# Side-chain substitutions in a minibinder designed against an HPr family protein

The surface covered by the binder lay mainly on two helical stretches of an HPr family phosphocarrier protein from Bacillales. One stretch, near the N-terminus, mixed polar and aliphatic side chains, while the other presented adjacent leucines and a tyrosine just after a serine-bearing loop.

Target sequence: MLSHTETMVRIVQEANEFQSSIVLKYNNKFIDAKSLLGLYTTMSDSEEYELHVNGTDAAEATKAMVQVFEKYGLRVKVAAS

Starting design, an 81-residue minibinder: SPARKDIIDFFKENPELLTDNQVKDLVLNAPGITDEQKKRYFKALKELMKQGRRKDVIEILDAANDGEDVEELIKEAEASN

The binder met this surface with its first two helices and the loop between them. Each candidate was made from, and compared with, the best design so far, termed the reference. Substitutions always refer to the binder. All structures and outcomes came from computational prediction, and none was confirmed by experiment.

## 1. Phe11→Leu + Gln22→Arg

Phe11→Leu + Gln22→Arg was set against the reference for predicted binding, and the reference held a large advantage. Phe11, in the first helix, had rested on target Val9 and Leu36, while Gln22, in the second, only grazed those residues and target Gln13. The candidate could not be placed reliably on the target. A smaller hydrophobic side chain or a new charge beside this nonpolar patch could each have been responsible.

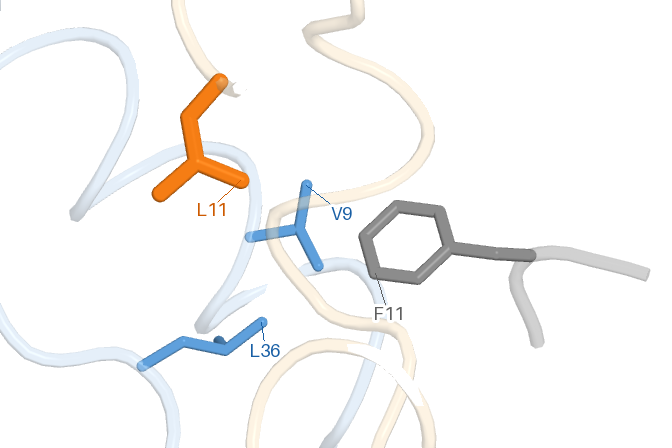
Phe11→Leu near target Val9 and Leu36, with the candidate overlaid on the earlier pose (old side chain gray, new one orange, target residues blue). In every panel, a dashed line is a polar contact in that particular model; the discussion ignores those that don't recur across predictions.

## 2. Asp6→Trp

Binding was modelled for Asp6→Trp, which weakened it. In the first helix, Asp6 had both lain against target Tyr40 and hydrogen-bonded to it, and the candidate gave no dependable complex. Tryptophan is much bulkier and cannot accept a hydrogen bond as a carboxylate does, which may explain the loss.

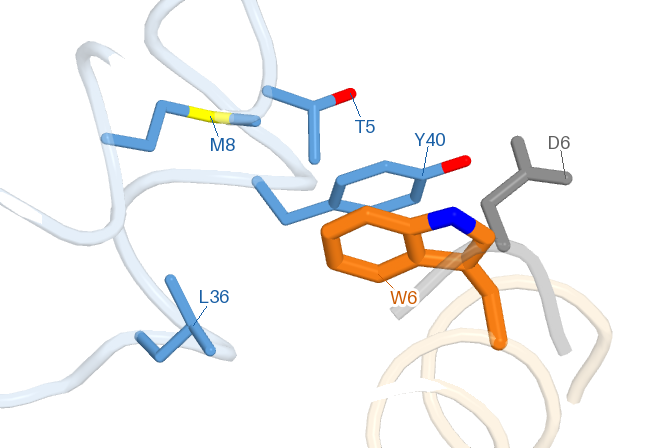
Asp6→Trp shown with target Thr5, Met8, Leu36 and Tyr40.

## 3. Phe10→Asn + Leu17→Thr

With Phe10→Asn + Leu17→Thr, the target was expected to be held more weakly. Phe10 of the first helix had covered target Thr5, Glu6 and Val9. Leu17, in the loop, had leaned on target Arg10 and formed a backbone hydrogen bond with target Gln13. The candidate's binding mode was uncertain. Both replacements were smaller and more polar, suggesting lost hydrophobic coverage at either site or both.

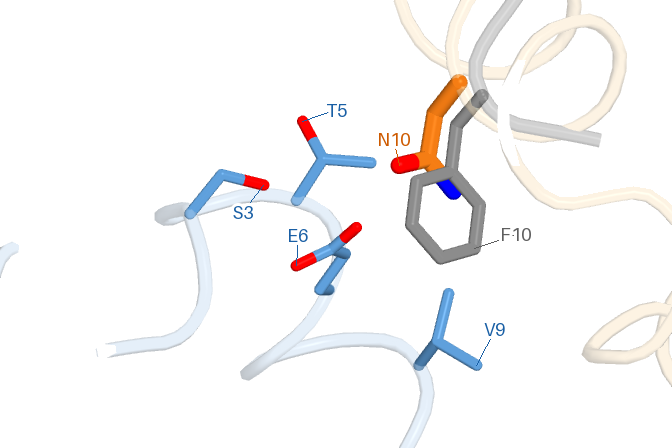
Phe10→Asn shown with target Ser3, Thr5, Glu6 and Val9.

## 4. Phe11→Arg

In predicted binding, Phe11→Arg trailed the reference by a wide margin. No trustworthy pose emerged once the ring lying on target Val9 and Leu36 was replaced. Those aliphatic side chains offer nothing to compensate a guanidinium charge. Together with candidate 1, this suggested that the position favored a large nonpolar group.

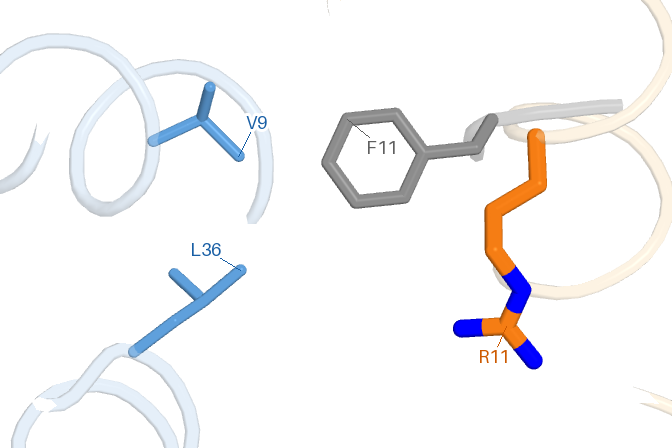
Phe11→Arg near target Val9 and Leu36, with the candidate overlaid on the earlier pose.

## 5. Ile7→Tyr + Phe10→Ile

Evaluation of Ile7→Tyr + Phe10→Ile indicated severe harm to predicted binding. Ile7, in the first helix, had nestled against target Leu36, Leu37 and Tyr40, and the candidate's position on the target was left unresolved. Tyrosine may have crowded that site, or isoleucine may have covered target Thr5, Glu6 and Val9 less well than the Phe10 ring.

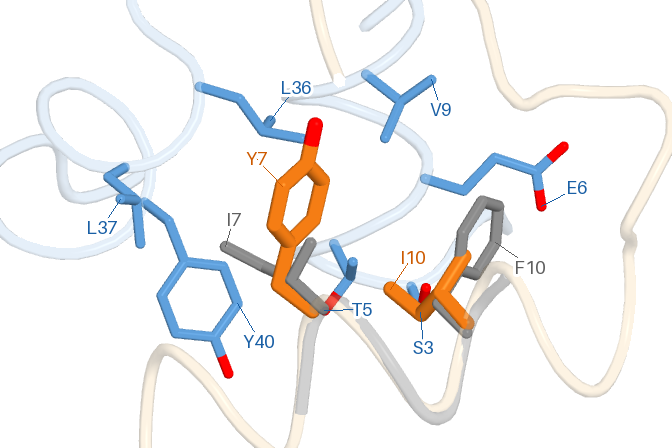
Ile7→Tyr + Phe10→Ile overlaid on the earlier pose, with target Thr5, Glu6, Val9, Leu36, Leu37 and Tyr40.

## 6. Ala3→Ile

Adopting Ala3→Ile was predicted to loosen the hold on the target. Ala3, early in the first helix, had touched target Tyr40 with its methyl group. The model offered no reliable arrangement for the candidate, so a shortage of room for the branched side chain remained only a possible explanation.

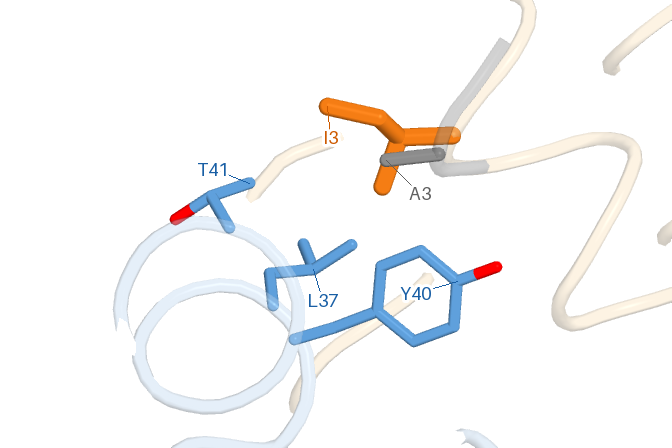
Ala3→Ile shown with target Leu37, Tyr40 and Thr41.

## 7. Leu17→Met + Gln22→Ile

Against the reference, Leu17→Met + Gln22→Ile had a large advantage in predicted binding. Met17 kept the contact with target Arg10 and the backbone hydrogen bond to target Gln13, and it also reached target Val9. Ile22 settled against target Val12 and Leu36, where glutamine had made only glancing contact. A flexible thioether chain and a branched aliphatic group plausibly buried more nonpolar surface, although their contributions could not be separated. This candidate became the reference.

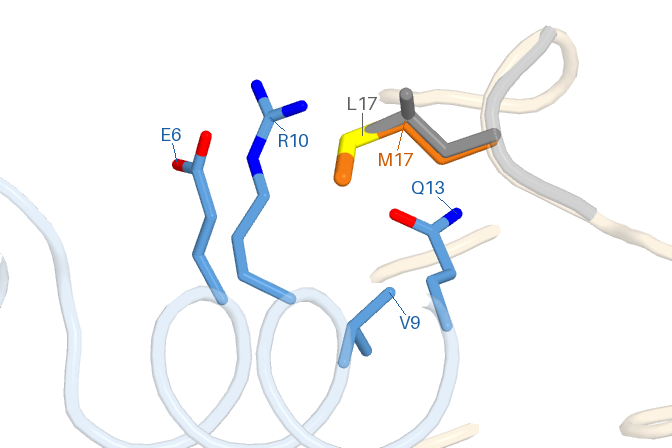
Leu17→Met shown with target Glu6, Val9, Arg10 and Gln13.

## 8. Asp25→Thr

When binding was computed for Asp25→Thr, the substitution proved detrimental. Asp25, in the second helix, had contacted target Ser35 and hydrogen-bonded both to it and to the backbone of target Leu36 and Leu37. Thr25 merely touched target Leu37, and binder Leu26 lost its contact with that residue. A carboxylate is well suited to backbone amides at the start of a helix, and threonine probably lacked the reach to replace it.

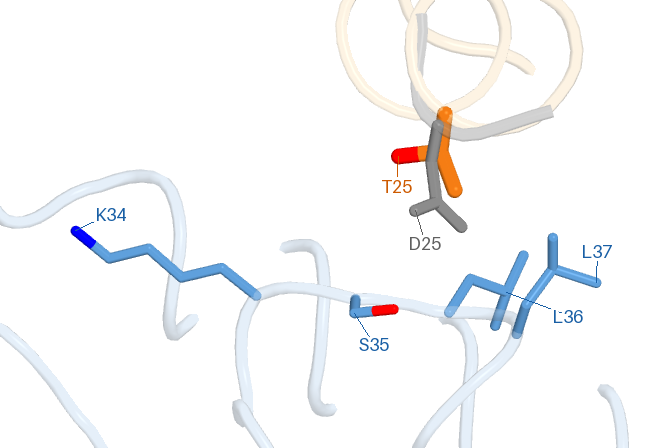
Asp25→Thr shown with target Lys34, Ser35, Leu36 and Leu37.

## 9. Asn21→Asp

With Asn21→Asp in place, the target was predicted to be held more tightly. This second-helix position lay against target Asn16 both before and after, while binder Arg4 gained a contact with target Leu37. The substitution added a negative charge with little change in shape, but the contacts did not clearly account for the improvement. Asp21 was carried forward in the new reference.

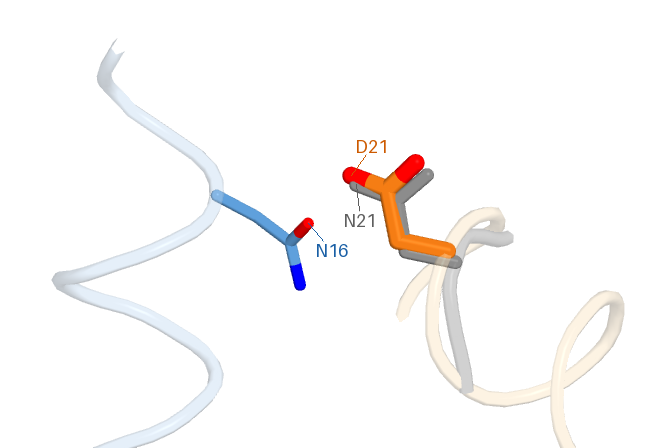
Asn21→Asp shown with target Asn16.

## 10. Arg4→Met + Phe10→Leu

Comparing Arg4→Met + Phe10→Leu with the reference for modelled binding strongly favored the reference. Met4, in the first helix, still touched target Leu37, and Leu10 still met target Thr5, Glu6 and Val9. Binder Ile22, however, lost contact with target Leu36. These modest differences explained little of so large a decline. Leucine may have offered less surface than the ring, but removal of the Arg4 charge could also have mattered.

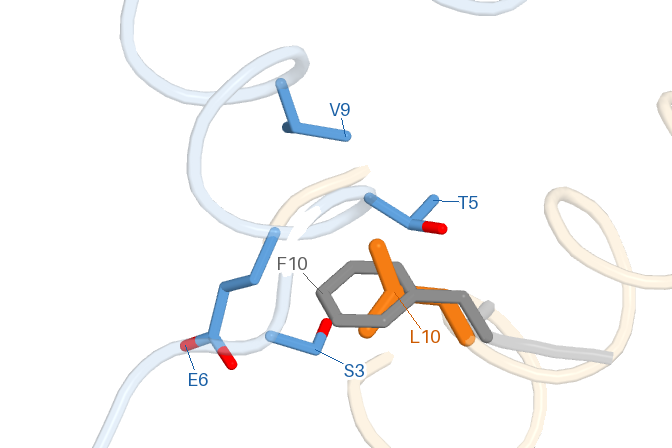
Phe10→Leu shown with target Ser3, Thr5, Glu6 and Val9.

## 11. Asp6→Asn + Phe10→Val

Binding was assessed for Asp6→Asn + Phe10→Val, with a sharp decline predicted. The candidate yielded no credible pose. Asparagine removed the charge from the group bonded to target Tyr40, and valine left a much shorter side chain facing target Thr5, Glu6 and Val9. Either change might have unsettled the first helix at the interface.

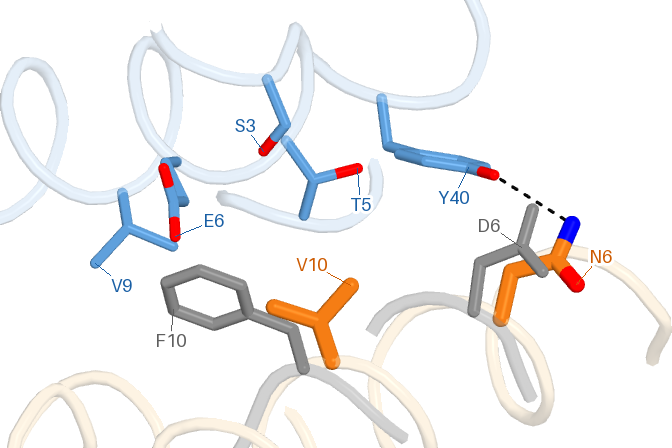
Asp6→Asn + Phe10→Val shown with target Thr5, Glu6, Val9 and Tyr40.

## 12. Met17→Phe + Ile22→Phe

Were Met17→Phe + Ile22→Phe adopted, the expected hold on the target would be far weaker. Phe17 lay on target Val9, Arg10 and Gln13 but lacked the backbone hydrogen bond to Gln13. Phe22 spread across target Val9, Val12, Gln13 and Leu36. Elsewhere, binder Phe11 parted from target Val9, binder Arg4 parted from target Leu37, and binder Asp25 lost its hydrogen bond to target Ser35. The rigid rings appeared to win contacts by displacing existing interactions.

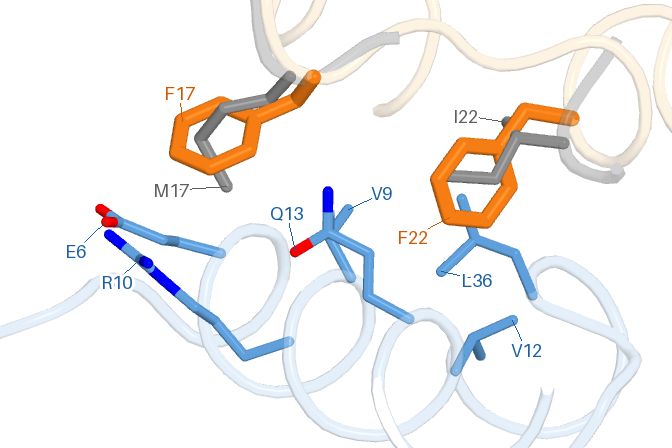
Met17→Phe + Ile22→Phe shown with target Val9, Arg10, Val12, Gln13 and Leu36.

## 13. Asp25→Glu

Asp25→Glu came out ahead of the reference in predicted binding. Glu25 preserved the hydrogen bonds to target Ser35 and to the backbone of target Leu36 and Leu37, and it additionally packed against both leucines. The extra methylene probably supplied nonpolar contact while keeping the carboxylate within reach of its partners. Binder Arg4 no longer touched target Leu37, suggesting that this contact was dispensable. The candidate became the reference.

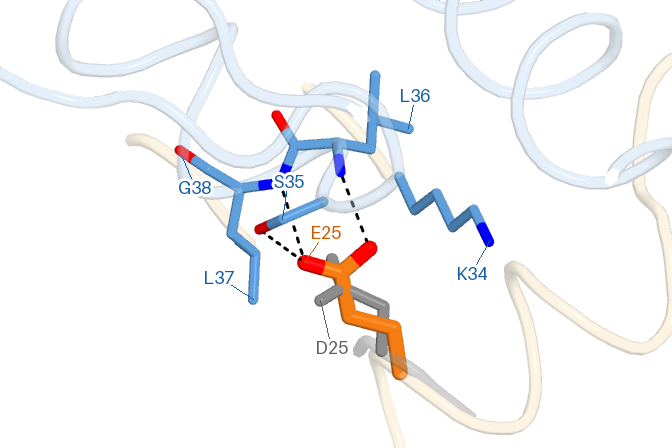
Asp25→Glu shown with target Lys34, Ser35, Leu36, Leu37 and Gly38.

## 14. Asp6→Met + Ile7→Met

Modelling of Asp6→Met + Ile7→Met showed that the pair impaired binding. Met6 stayed against target Tyr40 without the hydrogen bond. Met7 retained target Leu36 and Tyr40 but exchanged target Leu37 for Thr5, and binder Asn29 also lost contact with Leu37. The missing polar bond, the reduced coverage of that leucine, or both could have been the cause.

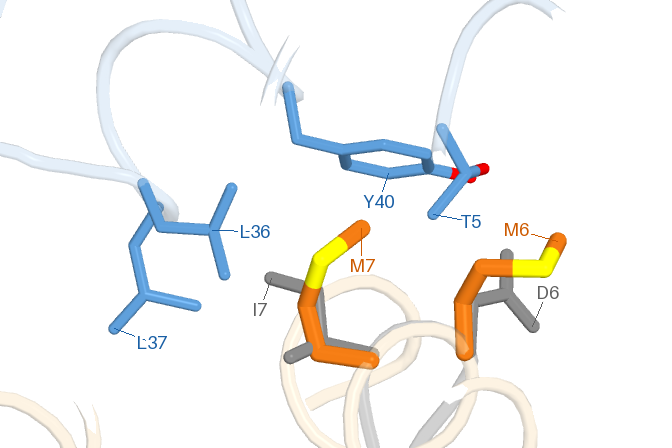
Asp6→Met + Ile7→Met shown with target Thr5, Leu36, Leu37 and Tyr40.

## 15. Phe10→Trp + Glu25→Asn

Introducing Phe10→Trp + Glu25→Asn was predicted to leave the target much more loosely held. Trp10 met the same target residues as phenylalanine. Asn25 maintained the hydrogen bonds but gave up the packing against target Leu36 and Leu37. Binder Met17 lost its contacts with target Glu6 and Val9, whereas binder Arg4 returned to target Leu37. The larger indole may have displaced Met17, and the neutral amide may have bonded less strongly than a carboxylate.

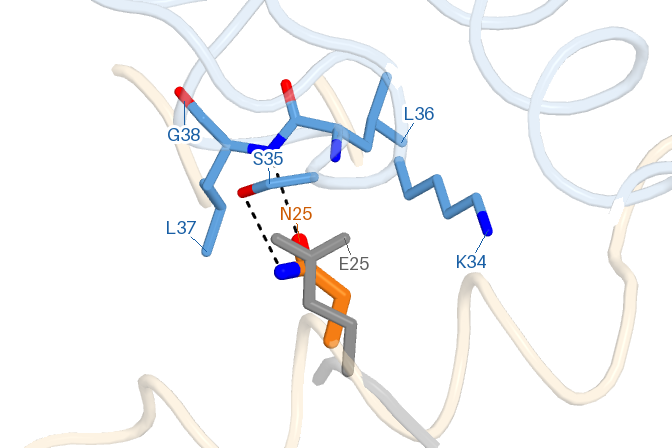
Glu25→Asn shown with target Lys34, Ser35, Leu36, Leu37 and Gly38.

## 16. Asp6→Ala + Glu25→Leu

Between Asp6→Ala + Glu25→Leu and the reference, predicted binding heavily favored the reference. No convincing complex was obtained. Neither new side chain could form hydrogen bonds, so the polar links to target Tyr40 and to the target's Ser35–Leu37 segment were presumably forfeited together, with their individual costs unresolved.

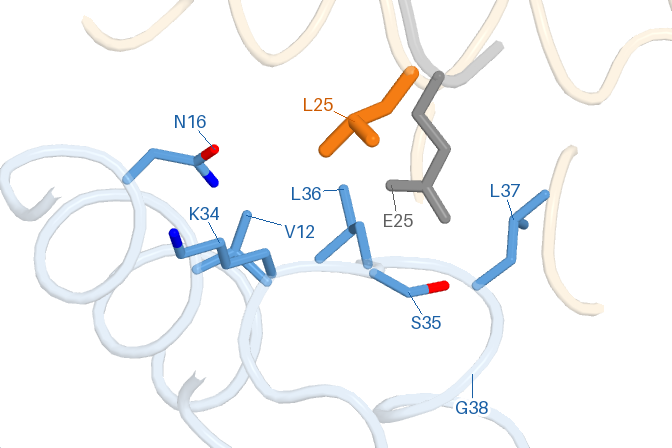
Glu25→Leu shown with target Val12, Asn16, Ser35, Leu36 and Leu37.

## Final design and the preferences of the target

The best design was candidate 13, which carried Leu17→Met + Asn21→Asp + Gln22→Ile + Asp25→Glu. Its interface was modelled with confidence, and its predicted binding far exceeded that of the starting design.

Final sequence: SPARKDIIDFFKENPEMLTDDIVKELVLNAPGITDEQKKRYFKALKELMKQGRRKDVIEILDAANDGEDVEELIKEAEASN

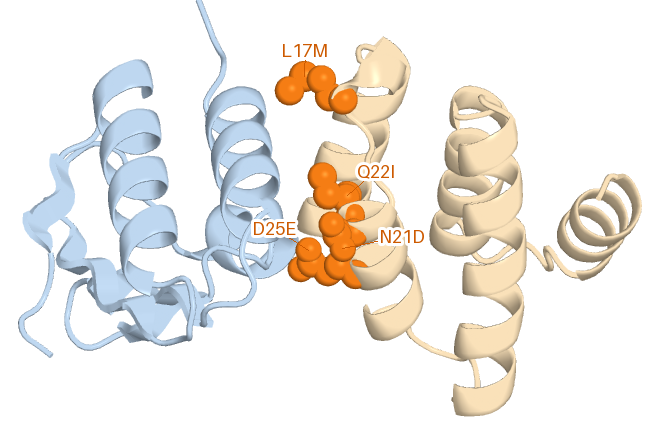
The whole final complex, with the target in pale blue, the binder in pale orange and the side chains that differ from the start as orange spheres.

The predictions favored close hydrophobic coverage of target Val9, Val12, Leu36 and Leu37. Binder Ile7, Phe11, Met17 and Ile22 supplied much of it, with Leu26 and Asn29 also touching Leu37. Phenylalanine at binder position 10 spanned target Thr5, Glu6 and Val9. Every candidate that replaced it fared worse, although each carried another substitution as well.

Around this core, the predictions favored carboxylates on the binder: Asp6 bonded to target Tyr40, Asp21 beside target Asn16, and Glu25 engaging target Ser35 and the following backbone while packing against the leucines. They also favored small alanine over isoleucine at binder position 3. The changes they advised avoiding were a positive charge at binder position 11, paired aromatic rings at 17 and 22, and side chains at 6 or 25 that sacrificed the hydrogen bonds to the target.